A leucine on one of the target's helices lay at the heart of this site, where two loops of the starting nanobody met it. The target was a bacterial DUF433 domain-containing protein.

Target sequence: MSALVTVHIHLDNAGVAWIDDSNIKVIEVVLDKLAHGWNPEEIHAQHPQLSLAQIHAALSYYYDHQLDIDRAIEQELREVERMKPAVTQSALRKRLRATGQLP

Starting nanobody: QVQLVESGGGLVQAGGSLRLSCAASGSNLYIFYAGWYRQAPGKQRELVAAILLKYEIEYADSVKGRFTLSRDNAKNTVYLQMNSLKPEDTAVYYCNVVAGGSYWGQGTQVTVSS

Predicted starting complex, target first:
Amino acid sequence: MSALVTVHIHLDNAGVAWIDDSNIKVIEVVLDKLAHGWNPEEIHAQHPQLSLAQIHAALSYYYDHQLDIDRAIEQELREVERMKPAVTQSALRKRLRATGQLP
Amino acid sequence: QVQLVESGGGLVQAGGSLRLSCAASGSNLYIFYAGWYRQAPGKQRELVAAILLKYEIEYADSVKGRFTLSRDNAKNTVYLQMNSLKPEDTAVYYCNVVAGGSYWGQGTQVTVSS
Repeated sequence: MSALVTVHIHLDNAGVAWIDDSNIKVIEVVLDKLAHGWNPEEIHAQHPQLSLAQIHAALSYYYDHQLDIDRAIEQELREVERMKPAVTQSALRKRLRATGQLP
Repeated sequence: QVQLVESGGGLVQAGGSLRLSCAASGSNLYIFYAGWYRQAPGKQRELVAAILLKYEIEYADSVKGRFTLSRDNAKNTVYLQMNSLKPEDTAVYYCNVVAGGSYWGQGTQVTVSS
């Protein structure tokens, strides 16, 4: 028998990825990394209820699903830009453009 | 869907303080962006304060130093602490939240008497 074990990460009925029973979503950890450039220990300081193992699991999940998660983030940023065009100059958009994830 | 519950408006004398709250409910939400906007009679709606993610906070020049925006991620709630209120702050204040779509509150009246 061959099985993939997804430690610490589960999906709810809507397909949203959660970190164990922590009430913290994978995307929150991903945004800490992408928006601020934080490493796992810096992320841990922002979420002291999460273990480093849980944080690394969230980041691992992100890289396995990177296209879908990046697309979801882009969609959220587009919604903000409709309401506030000045957000196009945000640190997040600039970082994503520098990495080639957005135009 | 996301539902927004705004509270904290009312009547206050100049120099006073109010704290607005905007609670977003929904089991699958993460507030990507939240903003407070205001609209006085006969005026265009204007941005007062906004936060992108956890840390990119912006204030209108007219409120900088007097208003403080904060968020409580555990409660999916965004706050606007309004200090040193002036009659020109009188308006209907609206909460806007982006969390898997853009949502607006119904608005809460803030009236500052001289």

All structures and effects on binding were computed estimates, untested by experiment. Numbering runs sequentially along each chain, without an antibody scheme. Each mutant was built on and compared with the best design so far, called the template.

## Mutant 1: positions 29 and 102

The edits p.Leu29Gln in CDR1 and p.Ser102Asn in CDR3 came out ahead in the prediction and entered the template. Residue 29 lost its backbone hydrogen bond to target Lys25, while Asn102, like the serine, only grazed target Glu79 and Met83. Binder Asn28 moved from target Val16 to Trp18. These changes did not clearly explain the gain.

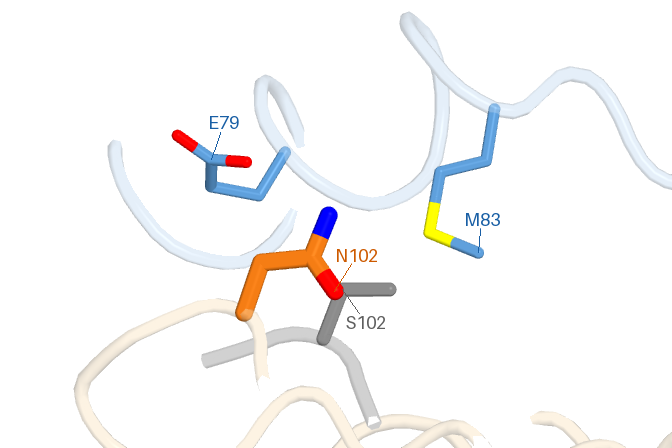
The p.Ser102Asn edit beside target Glu79 and Met83, with the old side chain gray, the new one orange and target residues blue. These views use one predicted model apiece and draw its polar contacts as dashes; the text goes by what most predictions agree on, which may be fewer bonds.

## Mutant 2: positions 30, 50 and 99

Together, p.Tyr30Met, p.Ala50Ile and p.Ala99Leu were predicted to be very damaging. In CDR1, Tyr30 had rested on target Ile27, Glu28 and Leu31; methionine lost Glu28. Residues 50 and 99 had little or no target contact before or after. Losing the broad ring was a plausible cause, though not isolated.

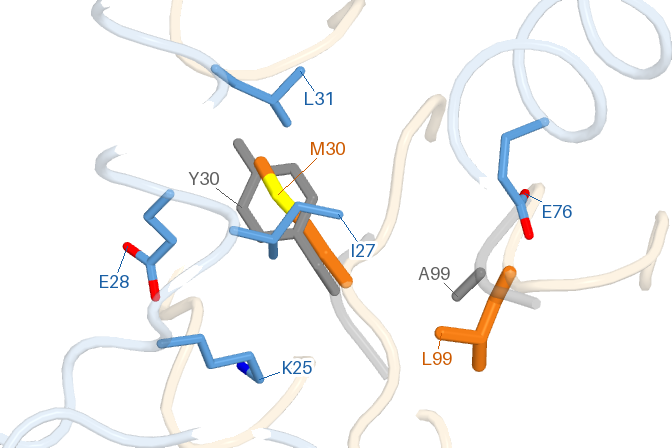
The p.Tyr30Met and p.Ala99Leu edits with target Ile27, Glu28, Leu31 and Glu76.

## Mutant 3: position 30

With p.Tyr30Arg alone, the predicted effect was strongly negative. Arginine kept target Glu28 but lost Ile27 and Leu31, and binder Phe32 slipped off target Ile73. A flexible, charged side chain apparently covered this hydrophobic patch poorly, despite the acid nearby.

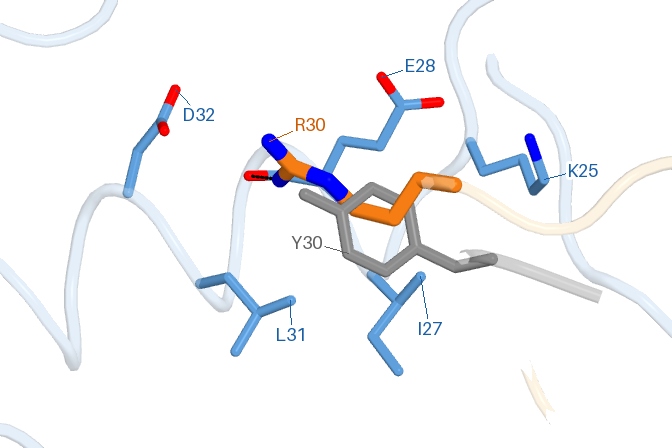
The p.Tyr30Arg edit with target Ile27, Glu28 and Leu31.

## Mutant 4: position 33

The CDR1 edit p.Tyr33Asn fell far behind in the prediction. Tyr33 had lain against target Val80 and Pro85, and the mutant could not be placed reliably on the target. A short, polar amide probably could not replace a ring on that nonpolar surface.

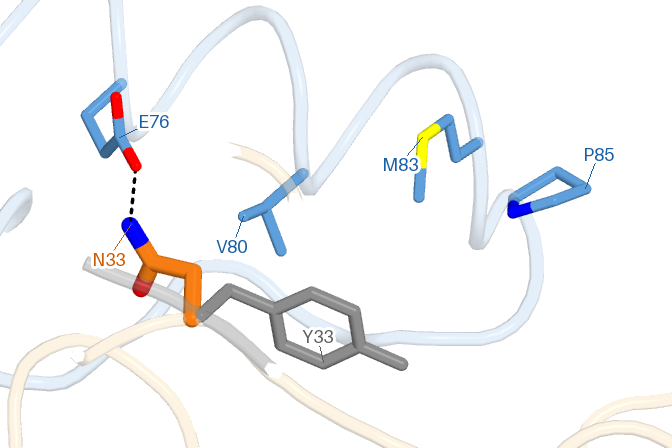
The p.Tyr33Asn edit with target Val80, Met83 and Pro85.

## Mutant 5: positions 28, 55 and 102

Combining p.Asn28Leu, p.Tyr55Lys and p.Asn102Arg had a negative predicted effect. Binder residue 28 traded its hydrogen bond to target Asp12 and its packing on Trp18 for a backbone bond to Lys25. In CDR2, Lys55 kept target His36 but lost Trp38. Arg102 gained a salt bridge to target Glu79 and contacts with Arg82 and Met83, so attractive new contacts did not guarantee a net gain.

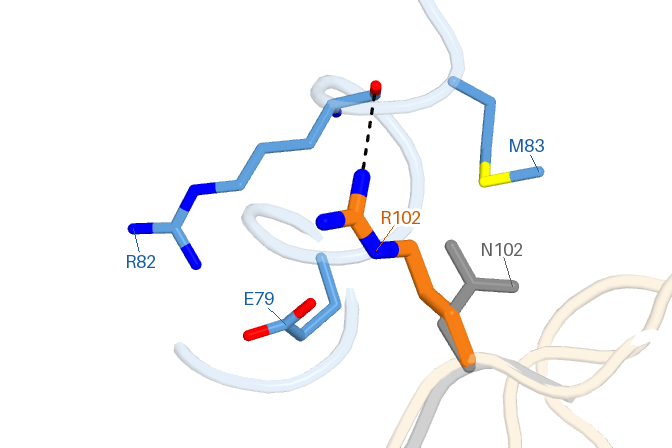
The p.Asn102Arg edit with target Glu79, Arg82 and Met83, the old binder overlaid on the new pose.

## Mutant 6: positions 33 and 52

The pair p.Tyr33Arg and p.Leu52Ile was predicted to be severely damaging. Tyr33 and the CDR2 residue Leu52 had both touched target Val80, with Leu52 also reaching Leu92. No dependable pose remained. As in mutant 4, losing the ring may have been enough, although the isoleucine could have contributed.

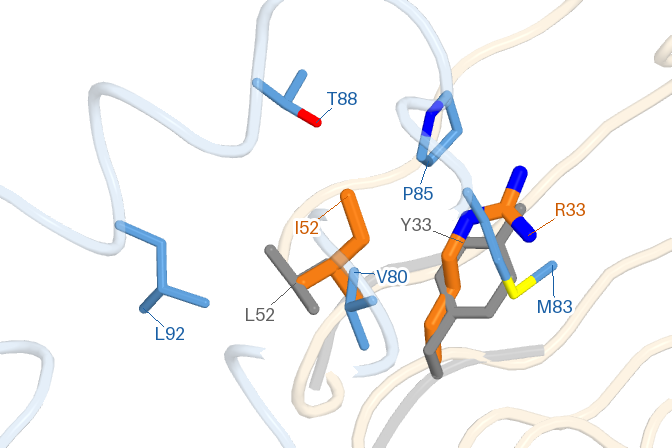
The p.Tyr33Arg and p.Leu52Ile edits overlaid on the earlier pose, with target Val80, Pro85 and Leu92.

## Mutant 7: position 30

The edit p.Tyr30Phe was predicted to be tolerated, leaving the template unchanged. Phenylalanine covered target Ile27, Glu28 and Leu31 just as tyrosine had. Set beside the methionine and arginine mutants, this suggested that the ring mattered and its hydroxyl was dispensable.

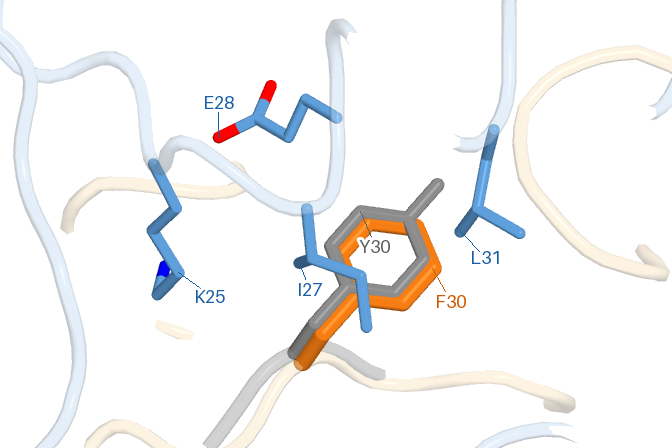
The p.Tyr30Phe edit with target Ile27, Glu28 and Leu31.

## Mutant 8: position 99

In CDR3, p.Ala99Met had a positive predicted effect and was carried forward. Both side chains merely brushed target Glu76, and binder Val98 lost its packing on that residue. The contacts did not account for the improvement.

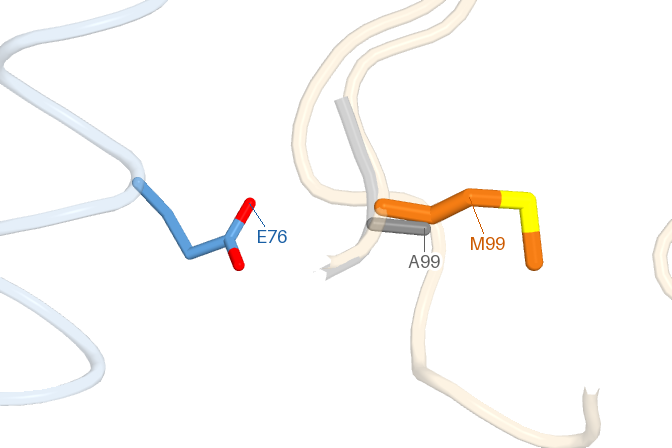
The p.Ala99Met edit beside target Glu76.

## Mutant 9: position 55

With p.Tyr55Ile, the prediction was essentially level, and the edit was not kept. Isoleucine preserved the packing on target Ala35 and His36 and added Leu92, while binder Lys54 gained a salt bridge to target Glu28. An aromatic ring seemed unnecessary here.

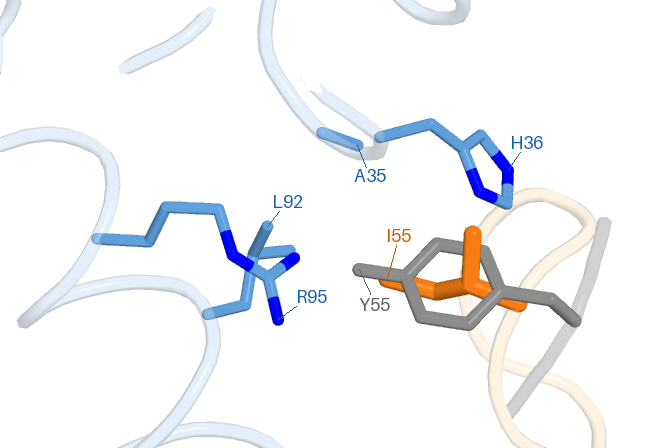
The p.Tyr55Ile edit with target Ala35, His36 and Leu92.

## Mutant 10: positions 30, 32 and 98

The combination of p.Tyr30Asn, p.Phe32Met and p.Val98Lys came out far behind in the prediction. It removed both CDR1 rings from target Leu31, including the one reaching Ile73 and Glu76. It also put a charge where CDR3 had met target Glu79, Val80 and Met83. The pose became uncertain, perhaps from lost hydrophobic packing, but no single edit could be blamed.

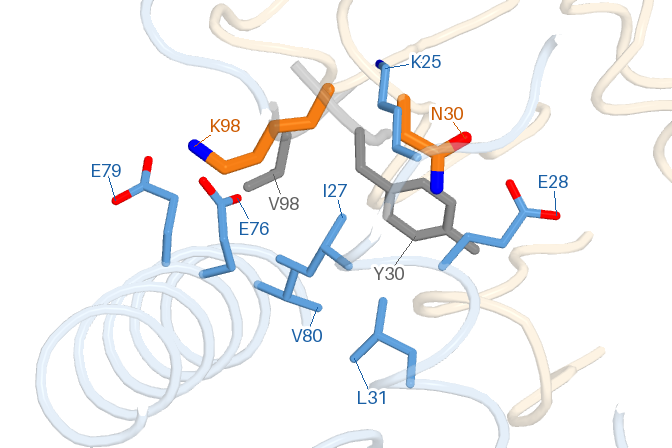
The p.Val98Lys and p.Tyr30Asn edits with target Ile27, Glu28, Leu31, Glu79 and Val80.

## Mutant 11: position 56

The predicted effect of p.Glu56Asp in CDR2 was neutral, and the template stood. Glutamate had only skimmed target Ala91 and Leu92, and the shorter aspartate made no lasting contact. In this template there was apparently little to lose.

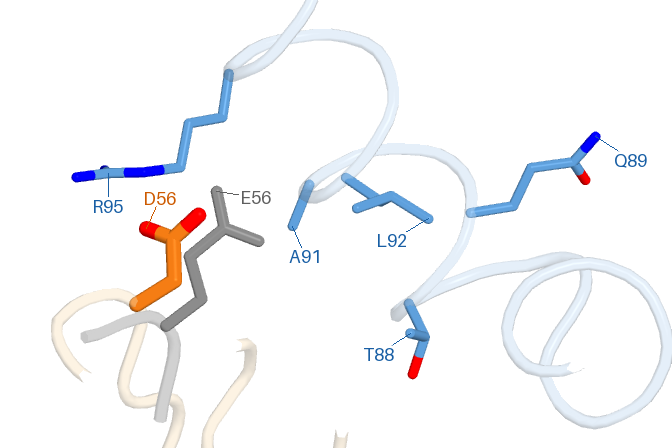
The p.Glu56Asp edit with target Ala91 and Leu92.

## Mutant 12: position 102

The reversion p.Asn102Ser was predicted to be tolerated but brought no gain, so asparagine stayed. In this template Asn102 hydrogen-bonded to target Glu79 and touched Met83; serine held Glu79 through its backbone and lost Met83. This hinted that Gln29 had mattered more in mutant 1, although the background had since changed.

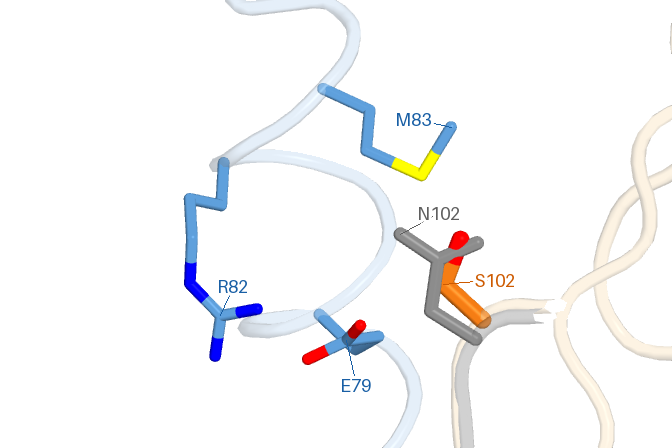
The p.Asn102Ser edit with target Glu79 and Met83.

## Mutant 13: positions 55 and 99

Pairing p.Tyr55Phe with p.Met99Lys put the mutant behind in the prediction. Phe55 retained target Ala35 and His36, and Lys99 remained at the fringe of target Glu76 without a salt bridge. Binder framework residue Asn73 lost its hydrogen bond to target Glu28. Since position 55 had accepted isoleucine, losing Met99 was the likelier cause, though an unproven one.

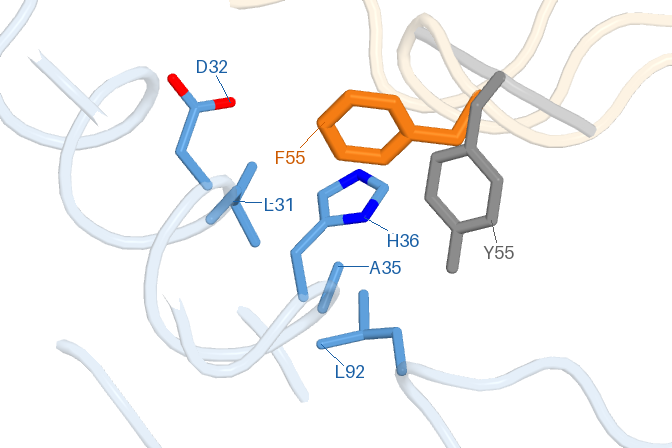
The p.Tyr55Phe edit with target Ala35 and His36.

## Mutant 14: positions 29, 58 and 98

For p.Gln29Leu, p.Glu58Asp and p.Val98Gly, the predicted effect was sharply negative. Residue 29 stayed peripheral, and residue 58 in CDR2 lost a faint contact with target Lys84. Val98 had packed against target Glu79, Val80 and Met83, whereas glycine scarcely reached that helix. The missing side chain was a likely contributor, alongside the reversal of an earlier edit at 29.

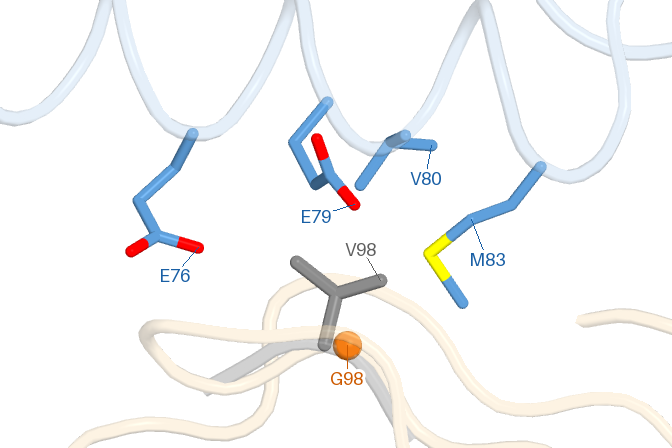
The p.Val98Gly edit with target Glu76, Glu79, Val80 and Met83.

## Mutant 15: positions 32, 53 and 55

The set p.Phe32Tyr, p.Leu53Tyr and p.Tyr55Thr was predicted to be advantageous and became part of the template. Tyr32 preserved the packing on target Leu31, Ile73 and Glu76. In CDR2, Tyr53 kept target Leu31, exchanged Leu92 for Ala35 and His36, and hydrogen-bonded to Asp32 and His36. Thr55 largely withdrew. Tyr53 seemed to take over the surface vacated by Tyr55, its ring and hydroxyl suiting a partly polar patch, but the edits shared the credit.

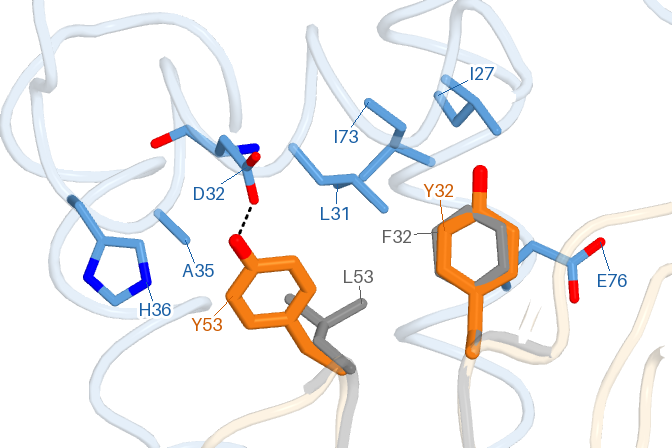
The p.Leu53Tyr and p.Phe32Tyr edits with target Leu31, Asp32, Ala35, His36, Ile73 and Glu76.

## Mutant 16: positions 53 and 56

With p.Tyr53Leu and p.Glu56Arg, the mutant came out behind in the prediction. Leu53 touched only target Leu31, giving up the tyrosine's hydrogen bonds. Glu56 had by now bonded to the backbone of target Ala91 and Leu92, and arginine held no contact there, perhaps because backbone amides favor an acceptor. Binder Glu58 also lost its salt bridge to target Lys84.

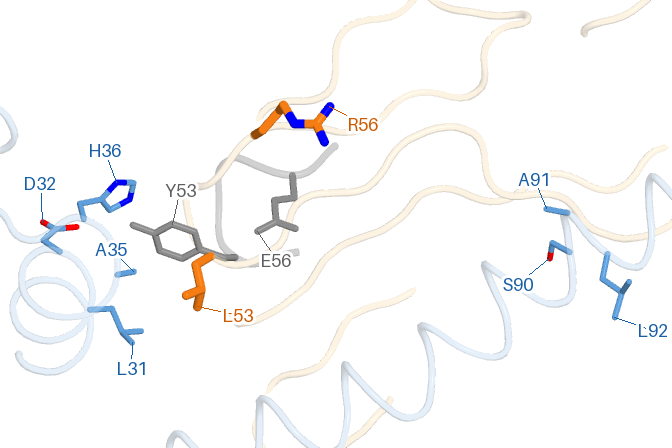
The p.Tyr53Leu and p.Glu56Arg edits with target Leu31, Asp32, His36, Ala91 and Leu92.

## Mutant 17: position 32

On its own, p.Tyr32Gln was predicted to be highly damaging. Glutamine hydrogen-bonded to target Glu76 and touched Val80 but abandoned Leu31 and Ile73. The pose shifted, pulling binder Tyr33 off target Val80 and Met83. The ring had probably anchored the nanobody by spanning two helices.

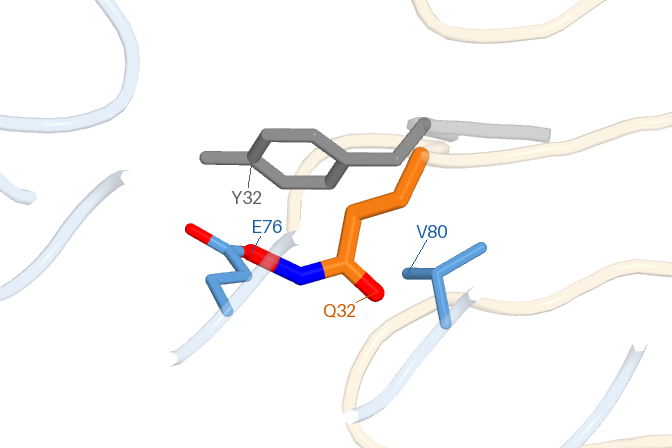
The p.Tyr32Gln edit with target Glu76 and Val80, the old binder overlaid on the new pose.

## Mutant 18: positions 28 and 55

The edits p.Asn28Glu and p.Thr55Leu landed far behind in the prediction. Binder Glu28 stayed on target Trp18 but lost the hydrogen bond to Asp12, which a second acid might repel. Leu55 reached target Ala35 while binder Tyr53 lost target His36, suggesting competition for space. Either edit could have been responsible.

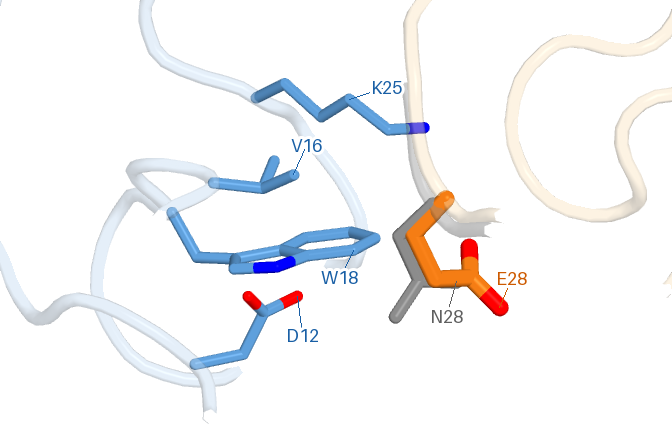
The p.Asn28Glu edit with target Asp12 and Trp18.

## Mutant 19: position 55

The predicted effect of p.Thr55Ser was negative. Both residues made only glancing contact with target His36, yet binder Tyr53 lost its hydrogen bond to target Asp32 and its packing on His36. Threonine's methyl group may have helped position the neighboring ring.

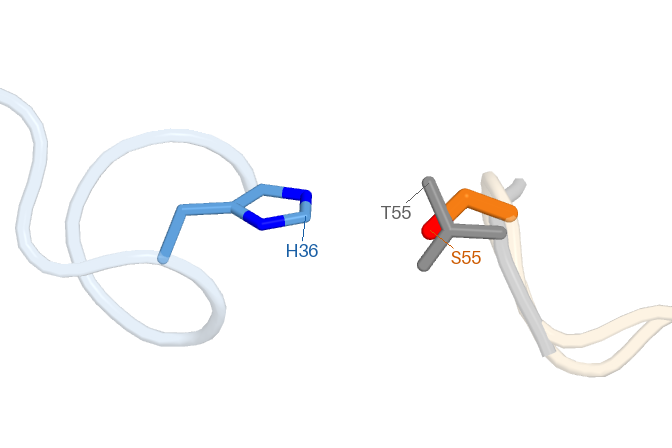
The p.Thr55Ser edit beside target His36.

## The final design and the target's preferences

Mutant 15 was the best overall, far ahead of the start in the prediction and with a confidently modeled interface. It carried p.Leu29Gln, p.Phe32Tyr, p.Leu53Tyr, p.Tyr55Thr, p.Ala99Met and p.Ser102Asn.

Final nanobody: QVQLVESGGGLVQAGGSLRLSCAASGSNQYIYYAGWYRQAPGKQRELVAAILYKTEIEYADSVKGRFTLSRDNAKNTVYLQMNSLKPEDTAVYYCNVVMGGNYWGQGTQVTVSS

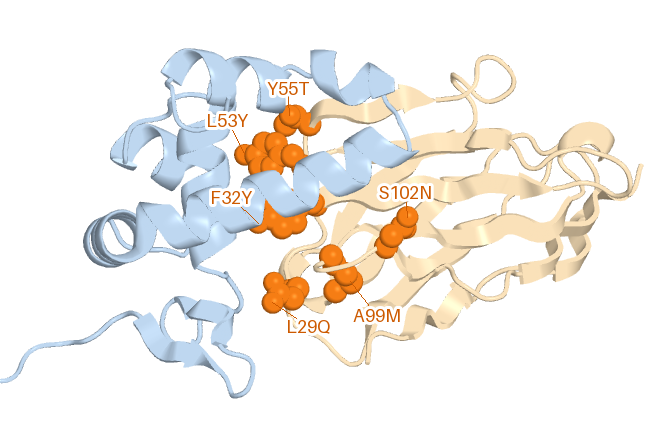
The final complex, with the target pale blue, the binder pale orange and side chains that differ from the start as orange spheres.

The predictions favored aromatic CDR1 side chains on the target's hydrophobic helix faces: tyrosine or phenylalanine at 30 over Ile27 and Leu31, either ring at 32 between Leu31 and Ile73, and tyrosine at 33 on Val80. Valine at binder position 98 added nonpolar packing beside them. In CDR2, they favored Tyr53 against target Asp32 and His36, with threonine at 55.

Around this core, the favored design placed Asn28 at target Asp12, Lys54 at target Asp32, Glu56 at the target's Ala91 and Leu92 backbone, and Glu58 at target Lys84, though these contacts were less directly tested. Binder Met99 helped for unclear reasons, and 102 accepted asparagine or serine.

The predictions argued against serine at 55 and, less directly, against an acid at 28 or glycine or lysine at 98. Above all, they disfavored replacing the rings at 30, 32 or 33 with non-aromatic polar or charged side chains.